Substitutions in an antibody Fv modelled against nitrogen regulatory protein P-II

The target was nitrogen regulatory protein P-II from the Terrabacteria group.

Target sequence: MKLVIAIVQDEDVRDLVDALRDKKIGATKLSSTGGFLRQGNRTVLIGVEEERVEEVMDIIGENCRKREIVATIPPMVEEASMILQSFNVKVGGATVFVVDVEQFRKL

Starting Fv, numbered sequentially along each chain: VH: EVQLVQSGGDLVQPGGSLRLSCAVSGFTISSYSMTWVRQAPGRGLEWVSLIQRSGRTHYADSVKGRFTISRDNSKNTLYLQMNSLRVEDTAVYYCARISESDSDNWYFDYWGQGTLVTVSS VL: DIQMTQSPSALSASVGDRVTITCQASQDVELYLNWYQQKPGKAPKLLIYDASTLQTGVPSRFSGGGSGTDFTFTISSLQPEDIATYYCHQSVRSAMTFGQGTKVELK

Co-folded model of the target and the binder:
């Protein structure tokens, strides 16, 4: 049995969990400690048998992939010369650990 | 005071297009996820679409490929572009703000007053 | 998609009566369950989120309970202004769904 620990962006969490649920794979989201974390990382715990680890890794990759989005920089000049500028920003990605589970019990 | 003021409802023919607007005040639209919910005459509530703070979007299967949710942060306004309209799209359309609980639950704490879209030959 | 089934579809009660509405989910929705009130010609209004937490400004005669698949909504003492249709709503999946509604009328 393996424990997959995925550190993903908040905006990707719901899509990841939905995709895992569609494949009958349980996931536990670690609690947010509160506050106004509008952007940040979330840790998801996924317990699976070894033969399903690659499937889980594929699901994480599909739903939490690195990508570039267009971001807009507010103009740095006076209002009469307001020109919105945009640039590519890299977002997404996941840091994933796969850990051997020495013991597992439901008590 | 949080307010969501809707506009853009109309009578259109099947296959037509329409854009709904939801101008918000009392909060910055980019700080919250936003949603559209519709209600056909005499029927219950049906979720239509949402846009997350990040810009990630989701659609109900019944509207996917035909409707586009978007926002203009400089105008503090949410939009729903509806294309290829069908008679079954006839409904009152509500915009709503999404808040998230500490348990990650999404709930709709403020609603617009609704705007009627009628799709009829 | 997750089906949300409310019972009853309609009820009549007298002022002061205890009113109970149930909502059953076709799949586990944990505590991602909300209740809304809608009066004729008006937008819905949030009453309860997280199954049992009252929204600010909602009278204490409203309460909710349950978890997983079986939820209840209670008005401890019905008032004339509580005449409305009540909806449960799940947000455990991004494809969110509402119950079909329960119309509460004054006897």
């Amino acid at each position: 049995m393996k424990l997959v620990i995925a550190i993903v962006q908040d905006e990707d969490v719901r899509d990841l969990v939905d995709a895992l649920r569609d494949k009958k794979i349980g996931a536990t989201k670690l609690s947010s400690t509160g506050g106004f974390l509008r952007q940040g990382n979330r840790t998801v715990l996924i317990g699976v048998e070894e033969e399903r680890v690659e499937e889980v890794m594929d699901i994480i990759g599909e739903n939490c992939r690195k990508r570039e989005i267009v971001a807009t920089i507010p103009p740095m000049v006076e209002e009469a010369s307001m020109i919105l500028q945009s640039f590519n920003v890299k977002v997404g990605g996941a840091t994933v650990f796969v850990v051997d589970v020495e013991q597992f019990r439901k008590l | 005071e949080v307010q969501l003021v809707q506009s853009g409802g109309d009578l259109v023919q099947p296959g037509g297009s329409l854009r709904l607007s939801c101008a918000v005040s009392g909060f910055t639209i980019s700080s919250y996820s936003m949603t559209w919910v519709r209600q056909a005459p005499g029927r219950g509530l049906e979720w239509v679409s949402l846009i997350q703070r990040s810009g990630r979007t989701h659609y109900a299967d019944s509207v996917k490929g035909r409707f586009t949710i978007s926002r203009d942060n400089s105008k503090n306004t949410l939009y729903l572009q509806m294309n290829s309209l069908r008679v079954e799209d006839t409904a009152v359309y509500y915009c709503a703000r999404i808040s998230e609980s500490d348990s990650d639950n999404w709930y709709f704490d403020y609603w617009g007053q609704g705007t009627l879209v009628t799709v009829s030959s | 998609d997750i089906q949300m089934t409310q019972s009853p579809s309609a009820l009549s009660a007298s002022v002061g009566d205890r009113v109970t509405i149930t909502c059953q989910a076709s799949q586990d929705v944990e505590l991602y369950l909300n209740w809304y009130q809608q009066k004729p010609g008006k937008a819905p209004k949030l009453l309860i989120y997280d199954a049992s937490t009252l929204q600010t400004g909602v009278p204490s005669r409203f309460s909710g309970g349950g978890s997983g698949t079986d939820f209840t909504f209670t008005i401890s003492s019905l008032q004339p202004e509580d005449i409305a249709t009540y909806y449960c709503h799940q947000s455990v999946r991004s494809a969110m769904t509402f119950g079909q509604g329960t119309k509460v009328e004054l006897k």

All structures and changes in binding described here were predicted by computation, and none was measured.

(1) The first variant combined heavy-chain S54T + D102N with light-chain S91T. S54 lay against target E11, D102 had no consistent contact, and the S91 backbone hydrogen-bonded to target R14. The variant was predicted to match the parent sequence, which was retained. Both threonines preserved the old contacts, while N102 met target G35 and bonded to R38 through its backbone, with no evident net benefit.

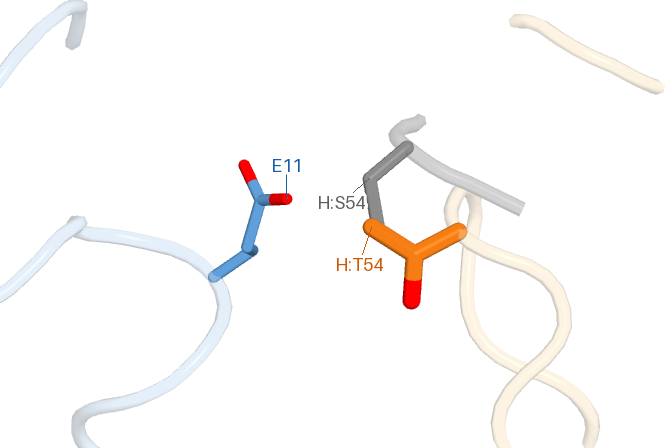
Heavy-chain S54T beside target E11, with the old side chain in gray, the new one in orange and target residues in blue. Throughout, dashed lines are the polar contacts of just the one model drawn; the text counts only contacts that most of the models share.

(2) Heavy-chain Q52N was paired with light-chain S94I. Q52, in CDR-H2, grazed target E11, and S94, in CDR-L3, made a backbone hydrogen bond to target D18. Predicted affinity turned out far higher, and this variant became the parent sequence. I94 kept the bond and settled against target R14, D15 and D18, whereas N52 only brushed E11 and D15. Isoleucine plausibly covered the aliphatic parts of these charged helix residues, although neither substitution was tested alone.

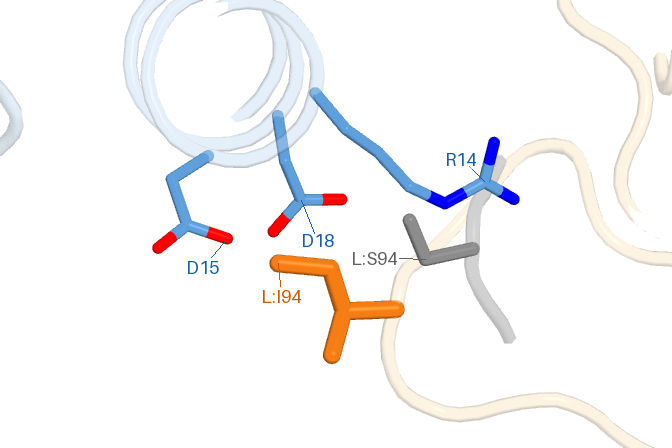
Light-chain S94I with target R14, D15 and D18.

(3) Heavy-chain W106T was combined with light-chain S91G. Both original residues engaged target R14, W106 by resting against it from CDR-H3 and S91 through its backbone. The pair amounted to a large downgrade in predicted binding and was dropped. No reliable binding arrangement emerged, so new contacts could not be assigned. Losing the broad indole surface and loosening CDR-L3 with glycine may both have weakened the site around R14.

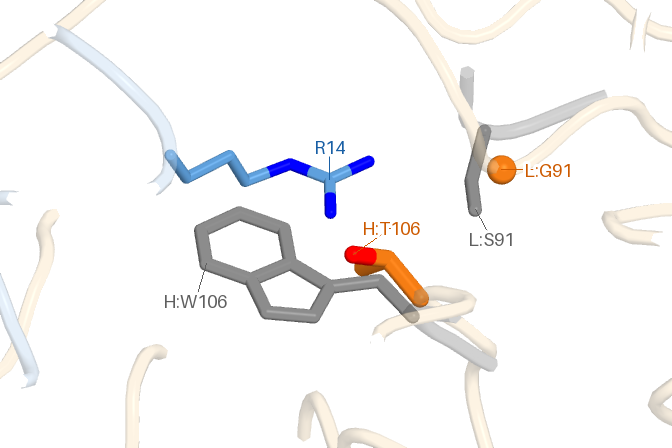
Heavy-chain W106T and light-chain S91G near target R14, with the variant superimposed on the earlier design's pose.

(4) The next variant carried heavy-chain T28I + S54V + G55L. Of the original residues, only S54 had a consistent contact, with target E11. The variant was predicted to bind more strongly than the parent sequence and replaced it. V54 reached target V91 as well as E11, L55 lay against target I69, and I28 made no lasting contact. Heavy-chain R53 also gained a salt bridge to E11, while heavy-chain R56 lost its packing against target N63. CDR-H2 had probably gained from covering a nonpolar patch on the target's strands.

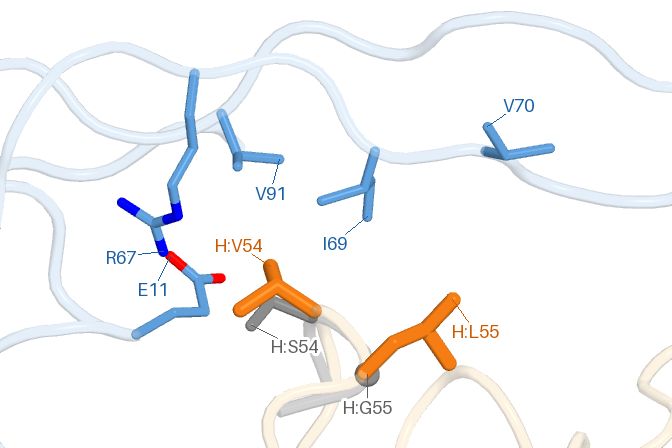
Heavy-chain S54V + G55L near target E11, I69 and V91, with the old binder superimposed on the new pose.

(5) Heavy-chain R53Y + R56I + D104S replaced charged residues in CDR-H2 and CDR-H3. R53 had formed a salt bridge with target E11, R56 with D12 and D15, and D104 with K29 and R42. The complex was predicted to form far less readily, and the parent sequence stood. Y53 hydrogen-bonded to target D10 and the backbone of E11 and R38, I56 met I69, and S104 bonded to R42. The binder moved, taking V54 off target V91 and L55 off I69. The new contacts, including a salt bridge from heavy-chain E100 to R42, apparently could not replace the original charge pairing.

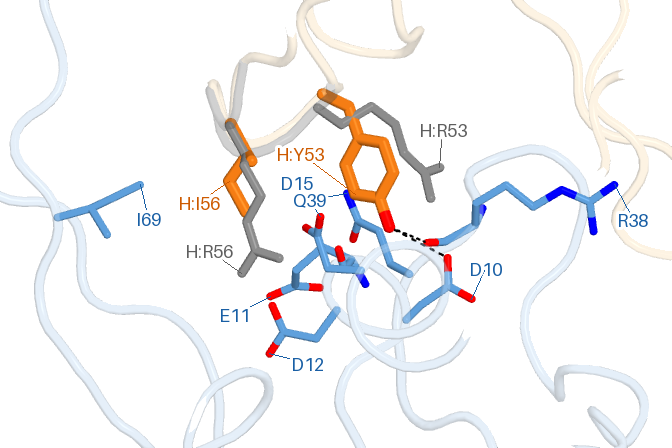
Heavy-chain R56I + R53Y near target D10, E11, D12, D15, R38 and I69, with the old binder superimposed on the new pose.

(6) Heavy-chain N52H + V54T altered a residue that skimmed target E11 and another that lay against E11 and V91. With these in place, the modelled binder fell far short of the parent sequence and was discarded. H52 remained peripheral, T54 kept only E11, and L55 left target I69 as the binder repositioned. Threonine had been tolerated in place of serine in variant 1, so its cost here may have been the loss of valine's nonpolar contact. The bulkier histidine could also have contributed.

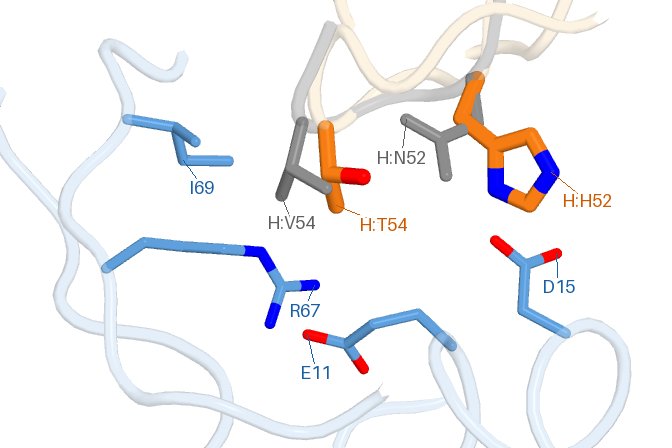
Heavy-chain V54T + N52H near target E11, D15, R67 and I69, with the old binder superimposed on the new pose.

(7) Heavy-chain D104S was combined with light-chain S91L + V92E. D104 had paired with target K29 and R42, S91 had bonded to R14, and V92 had lightly contacted R14, D18 and R21. The parent sequence was predicted to remain by far the better binder and was kept. In an altered orientation, S104 and L91 retained their backbone bonds to R14, and E92 gained a salt bridge to R21. S104 offered R42 only a hydrogen bond and lost K29, suggesting that the missing charge mattered, though leucine's bulk may have too.

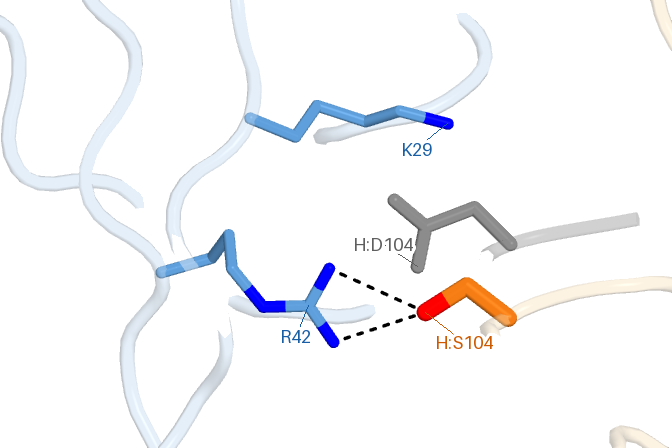
Heavy-chain D104S with target K29 and R42.

(8) Heavy-chain D104N was paired with light-chain R93H. D104 had formed salt bridges with target K29 and R42, and R93 with target D18 and D22 while lying against R21. Predicted affinity came out far lower, and the variant was rejected. The binder shifted, with N104 resting against K29 and H93 against R21, and neither formed a salt bridge. Because asparagine is close to aspartate in shape, the result pointed to charge, without separating the two sites.

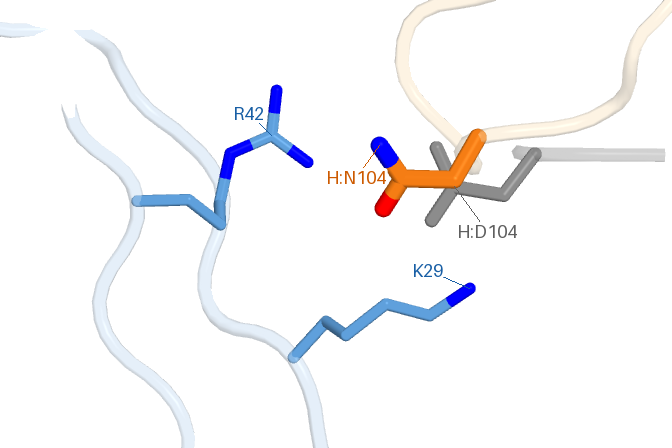
Heavy-chain D104N with target K29 and R42.

(9) Heavy-chain R53K was combined with light-chain V29I + V92Y. R53 had a salt bridge to target E11, V29 had no regular contact, and V92 lay at the margin of target R14, D18 and R21. The set was neutral for predicted binding and was not carried forward. As the binder adjusted, K53 stayed against E11 without the salt bridge, I29 remained uninvolved, and Y92 packed and hydrogen-bonded with R21. Gains and losses may have cancelled, or each may have been small.

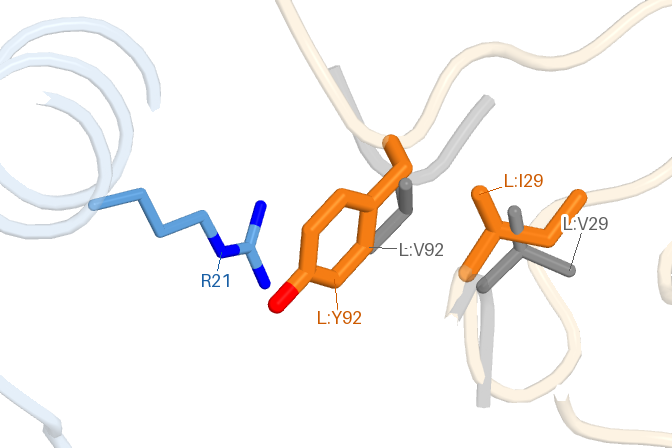
Light-chain V92Y + V29I with target R21.

(10) Heavy-chain L55N and light-chain I94K replaced nonpolar residues that had covered target I69 and target R14, D15 and D18, respectively. The variant was predicted to bind less strongly than the parent sequence, which was retained. The binder moved, N55 only grazed target V70, and heavy-chain V54 took over the I69 contact. K94 formed a salt bridge to D18 but lost R14 and D15. The added charge pair seemed a poor exchange for nonpolar coverage.

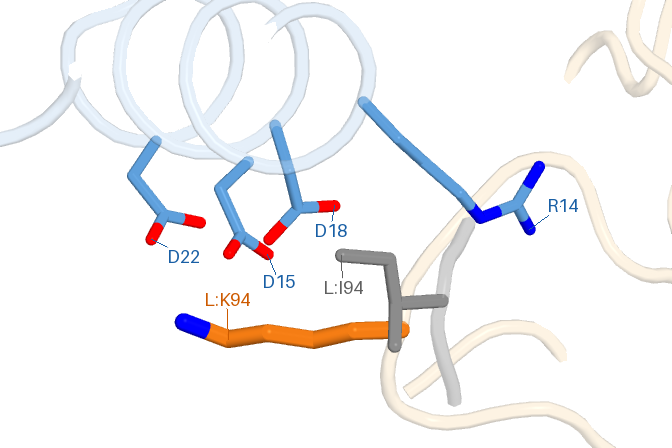
Light-chain I94K with target R14, D15, D18 and D22.

(11) Heavy-chain R53K was paired with light-chain A95L. R53 had lain against target E11 in a salt bridge, while A95 had no persistent contact. The complex was predicted to form about as readily as before, so the parent sequence stayed. K53 made only faint contact with E11, and L95 did not engage the target. Together with variant 9, this suggested that the salt bridge at heavy-chain position 53 was dispensable.

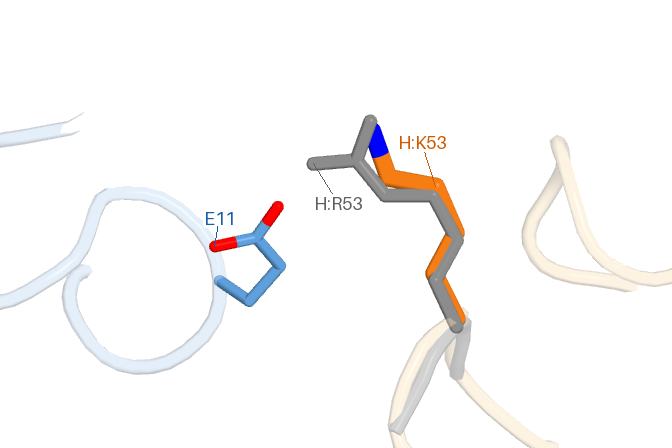
Heavy-chain R53K near target E11, with the old binder superimposed on the new pose.

(12) Heavy-chain Y32R + W106Y was combined with light-chain I94L. Y32 had no regular contact, W106 lay against target R14, and I94 covered R14, D15 and D18. With these substitutions, the modelled binder greatly underperformed the parent sequence and was set aside. R32 stayed out of contact and Y106 still met R14, but L94 disengaged and light-chain R93 lost its salt bridge to D18. Position 94 thus seemed to depend on shape as well as hydrophobicity, although the smaller ring at 106 may have shared the cost.

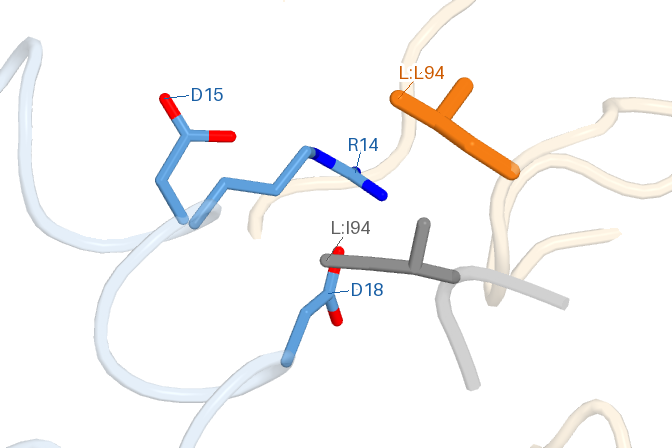
Light-chain I94L with target R14, D15 and D18.

(13) Heavy-chain H58R + D104Y changed a hydrogen-bonding partner of target D15 and the salt-bridge partner of target K29 and R42. The parent sequence was predicted to remain the better binder and was kept. R58 formed a salt bridge to D15, and heavy-chain D102 gained one to target R38. Y104 lay against K29 and R42 and hydrogen-bonded to R42. These additions probably failed to make up for the lost negative charge between the basic target residues.

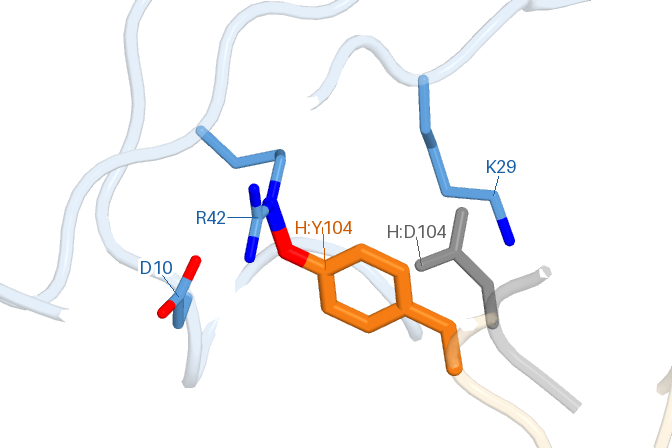
Heavy-chain D104Y with target D10, K29 and R42.

(14) Heavy-chain N105P was paired with light-chain S91P. N105 had brushed target R14, and S91 had bonded to it through the backbone. Predicted affinity turned out far lower, and the variant was dropped. P91 kept its bond, but P105 lost contact, heavy-chain D104 lost its backbone bond to R14, and light-chain Y32 lost its hydrogen bond to target K29. Proline restricts the backbone and may have distorted either loop around R14.

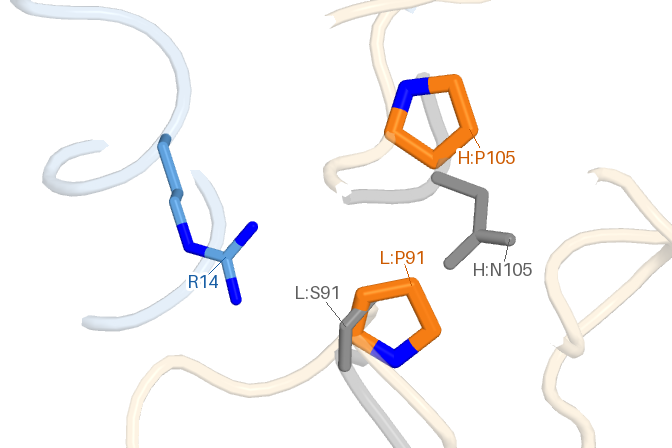
Light-chain S91P and heavy-chain N105P with target R14.

(15) Heavy-chain S31V + W106D was combined with light-chain I94R. S31 had skimmed target L37, W106 had rested against R14, and I94 had covered R14, D15 and D18. The set was a large downgrade in predicted binding and was rejected. V31 lost contact, D106 formed a salt bridge to R14, and R94 formed one to D15 while placing its positive charge near R14. The binder shifted, separating heavy-chain L55 from target I69 and light-chain Y32 from K29. Charge pairing apparently could not replace the aromatic and aliphatic surfaces around R14.

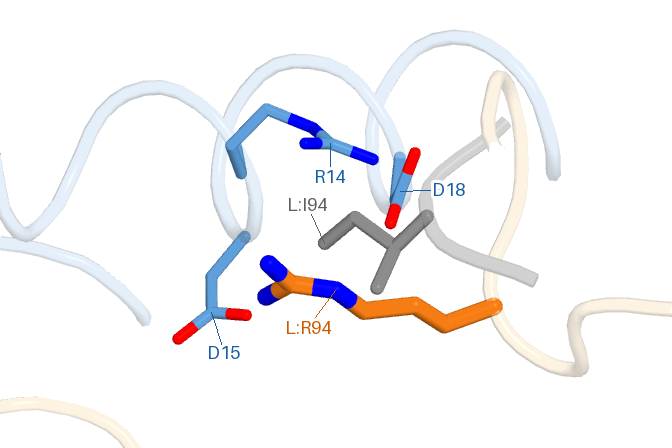
Light-chain I94R with target R14, D15 and D18.

(16) Heavy-chain R53N was paired with light-chain I94H. R53 had formed a salt bridge with target E11, and I94 had lain across R14, D15 and D18. The variant was predicted to bind less strongly than the parent sequence, which was retained. H94 preserved those contacts and added a hydrogen bond to D15, while N53 only grazed target E11 and I69. The binder moved, and heavy-chain V54 replaced L55 against I69. The contacts did not clearly explain the loss.

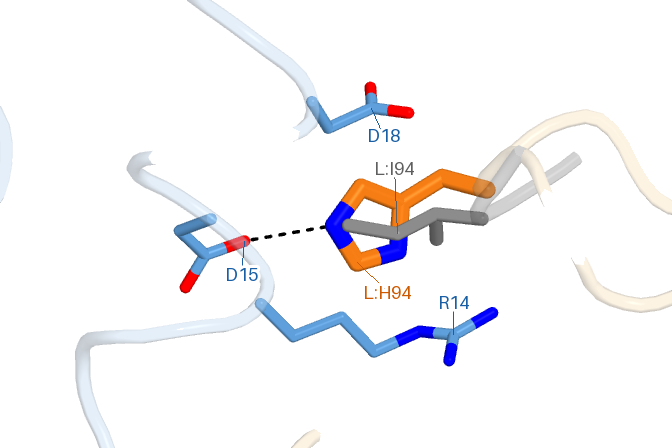
Light-chain I94H with target R14, D15 and D18.

The best design was variant 4, carrying heavy-chain T28I + Q52N + S54V + G55L and light-chain S94I. It was predicted to bind far better than the starting Fv, with a confidently modelled interface.

Final sequence: VH: EVQLVQSGGDLVQPGGSLRLSCAVSGFIISSYSMTWVRQAPGRGLEWVSLINRVLRTHYADSVKGRFTISRDNSKNTLYLQMNSLRVEDTAVYYCARISESDSDNWYFDYWGQGTLVTVSS VL: DIQMTQSPSALSASVGDRVTITCQASQDVELYLNWYQQKPGKAPKLLIYDASTLQTGVPSRFSGGGSGTDFTFTISSLQPEDIATYYCHQSVRIAMTFGQGTKVELK

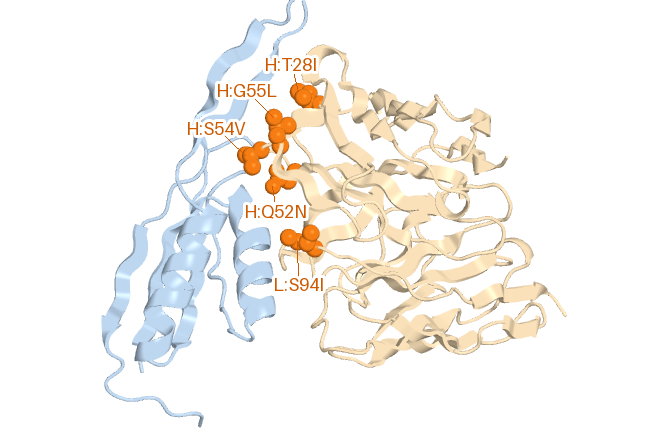
The whole final complex, with the target in pale blue, the binder in pale orange and side chains that differ from the start as orange spheres.

Although substitutions were always tested in groups, the predictions favored a consistent pattern of charge pairing supported by nonpolar contact. The charged core comprised heavy-chain D104 between target K29 and R42, heavy-chain R56 at target D12 and D15, and light-chain R93 at target D18 and D22. Around target R14, the predictions favored tryptophan at heavy-chain 106, isoleucine at light-chain 94 and a small residue, serine or threonine, at light-chain 91. Valine and leucine at heavy-chain 54 and 55 suited the patch formed by target V91 and I69. Heavy-chain 53 accepted arginine or lysine, and light-chain 92 tolerated tyrosine.

The predictions argued against neutralizing the charged core, shrinking heavy-chain W106, placing glycine or proline in the loops beside target R14, and making the nonpolar contacts polar or charged. Even leucine was disfavored in place of light-chain I94, and new salt bridges repeatedly failed to compensate for lost side-chain fit.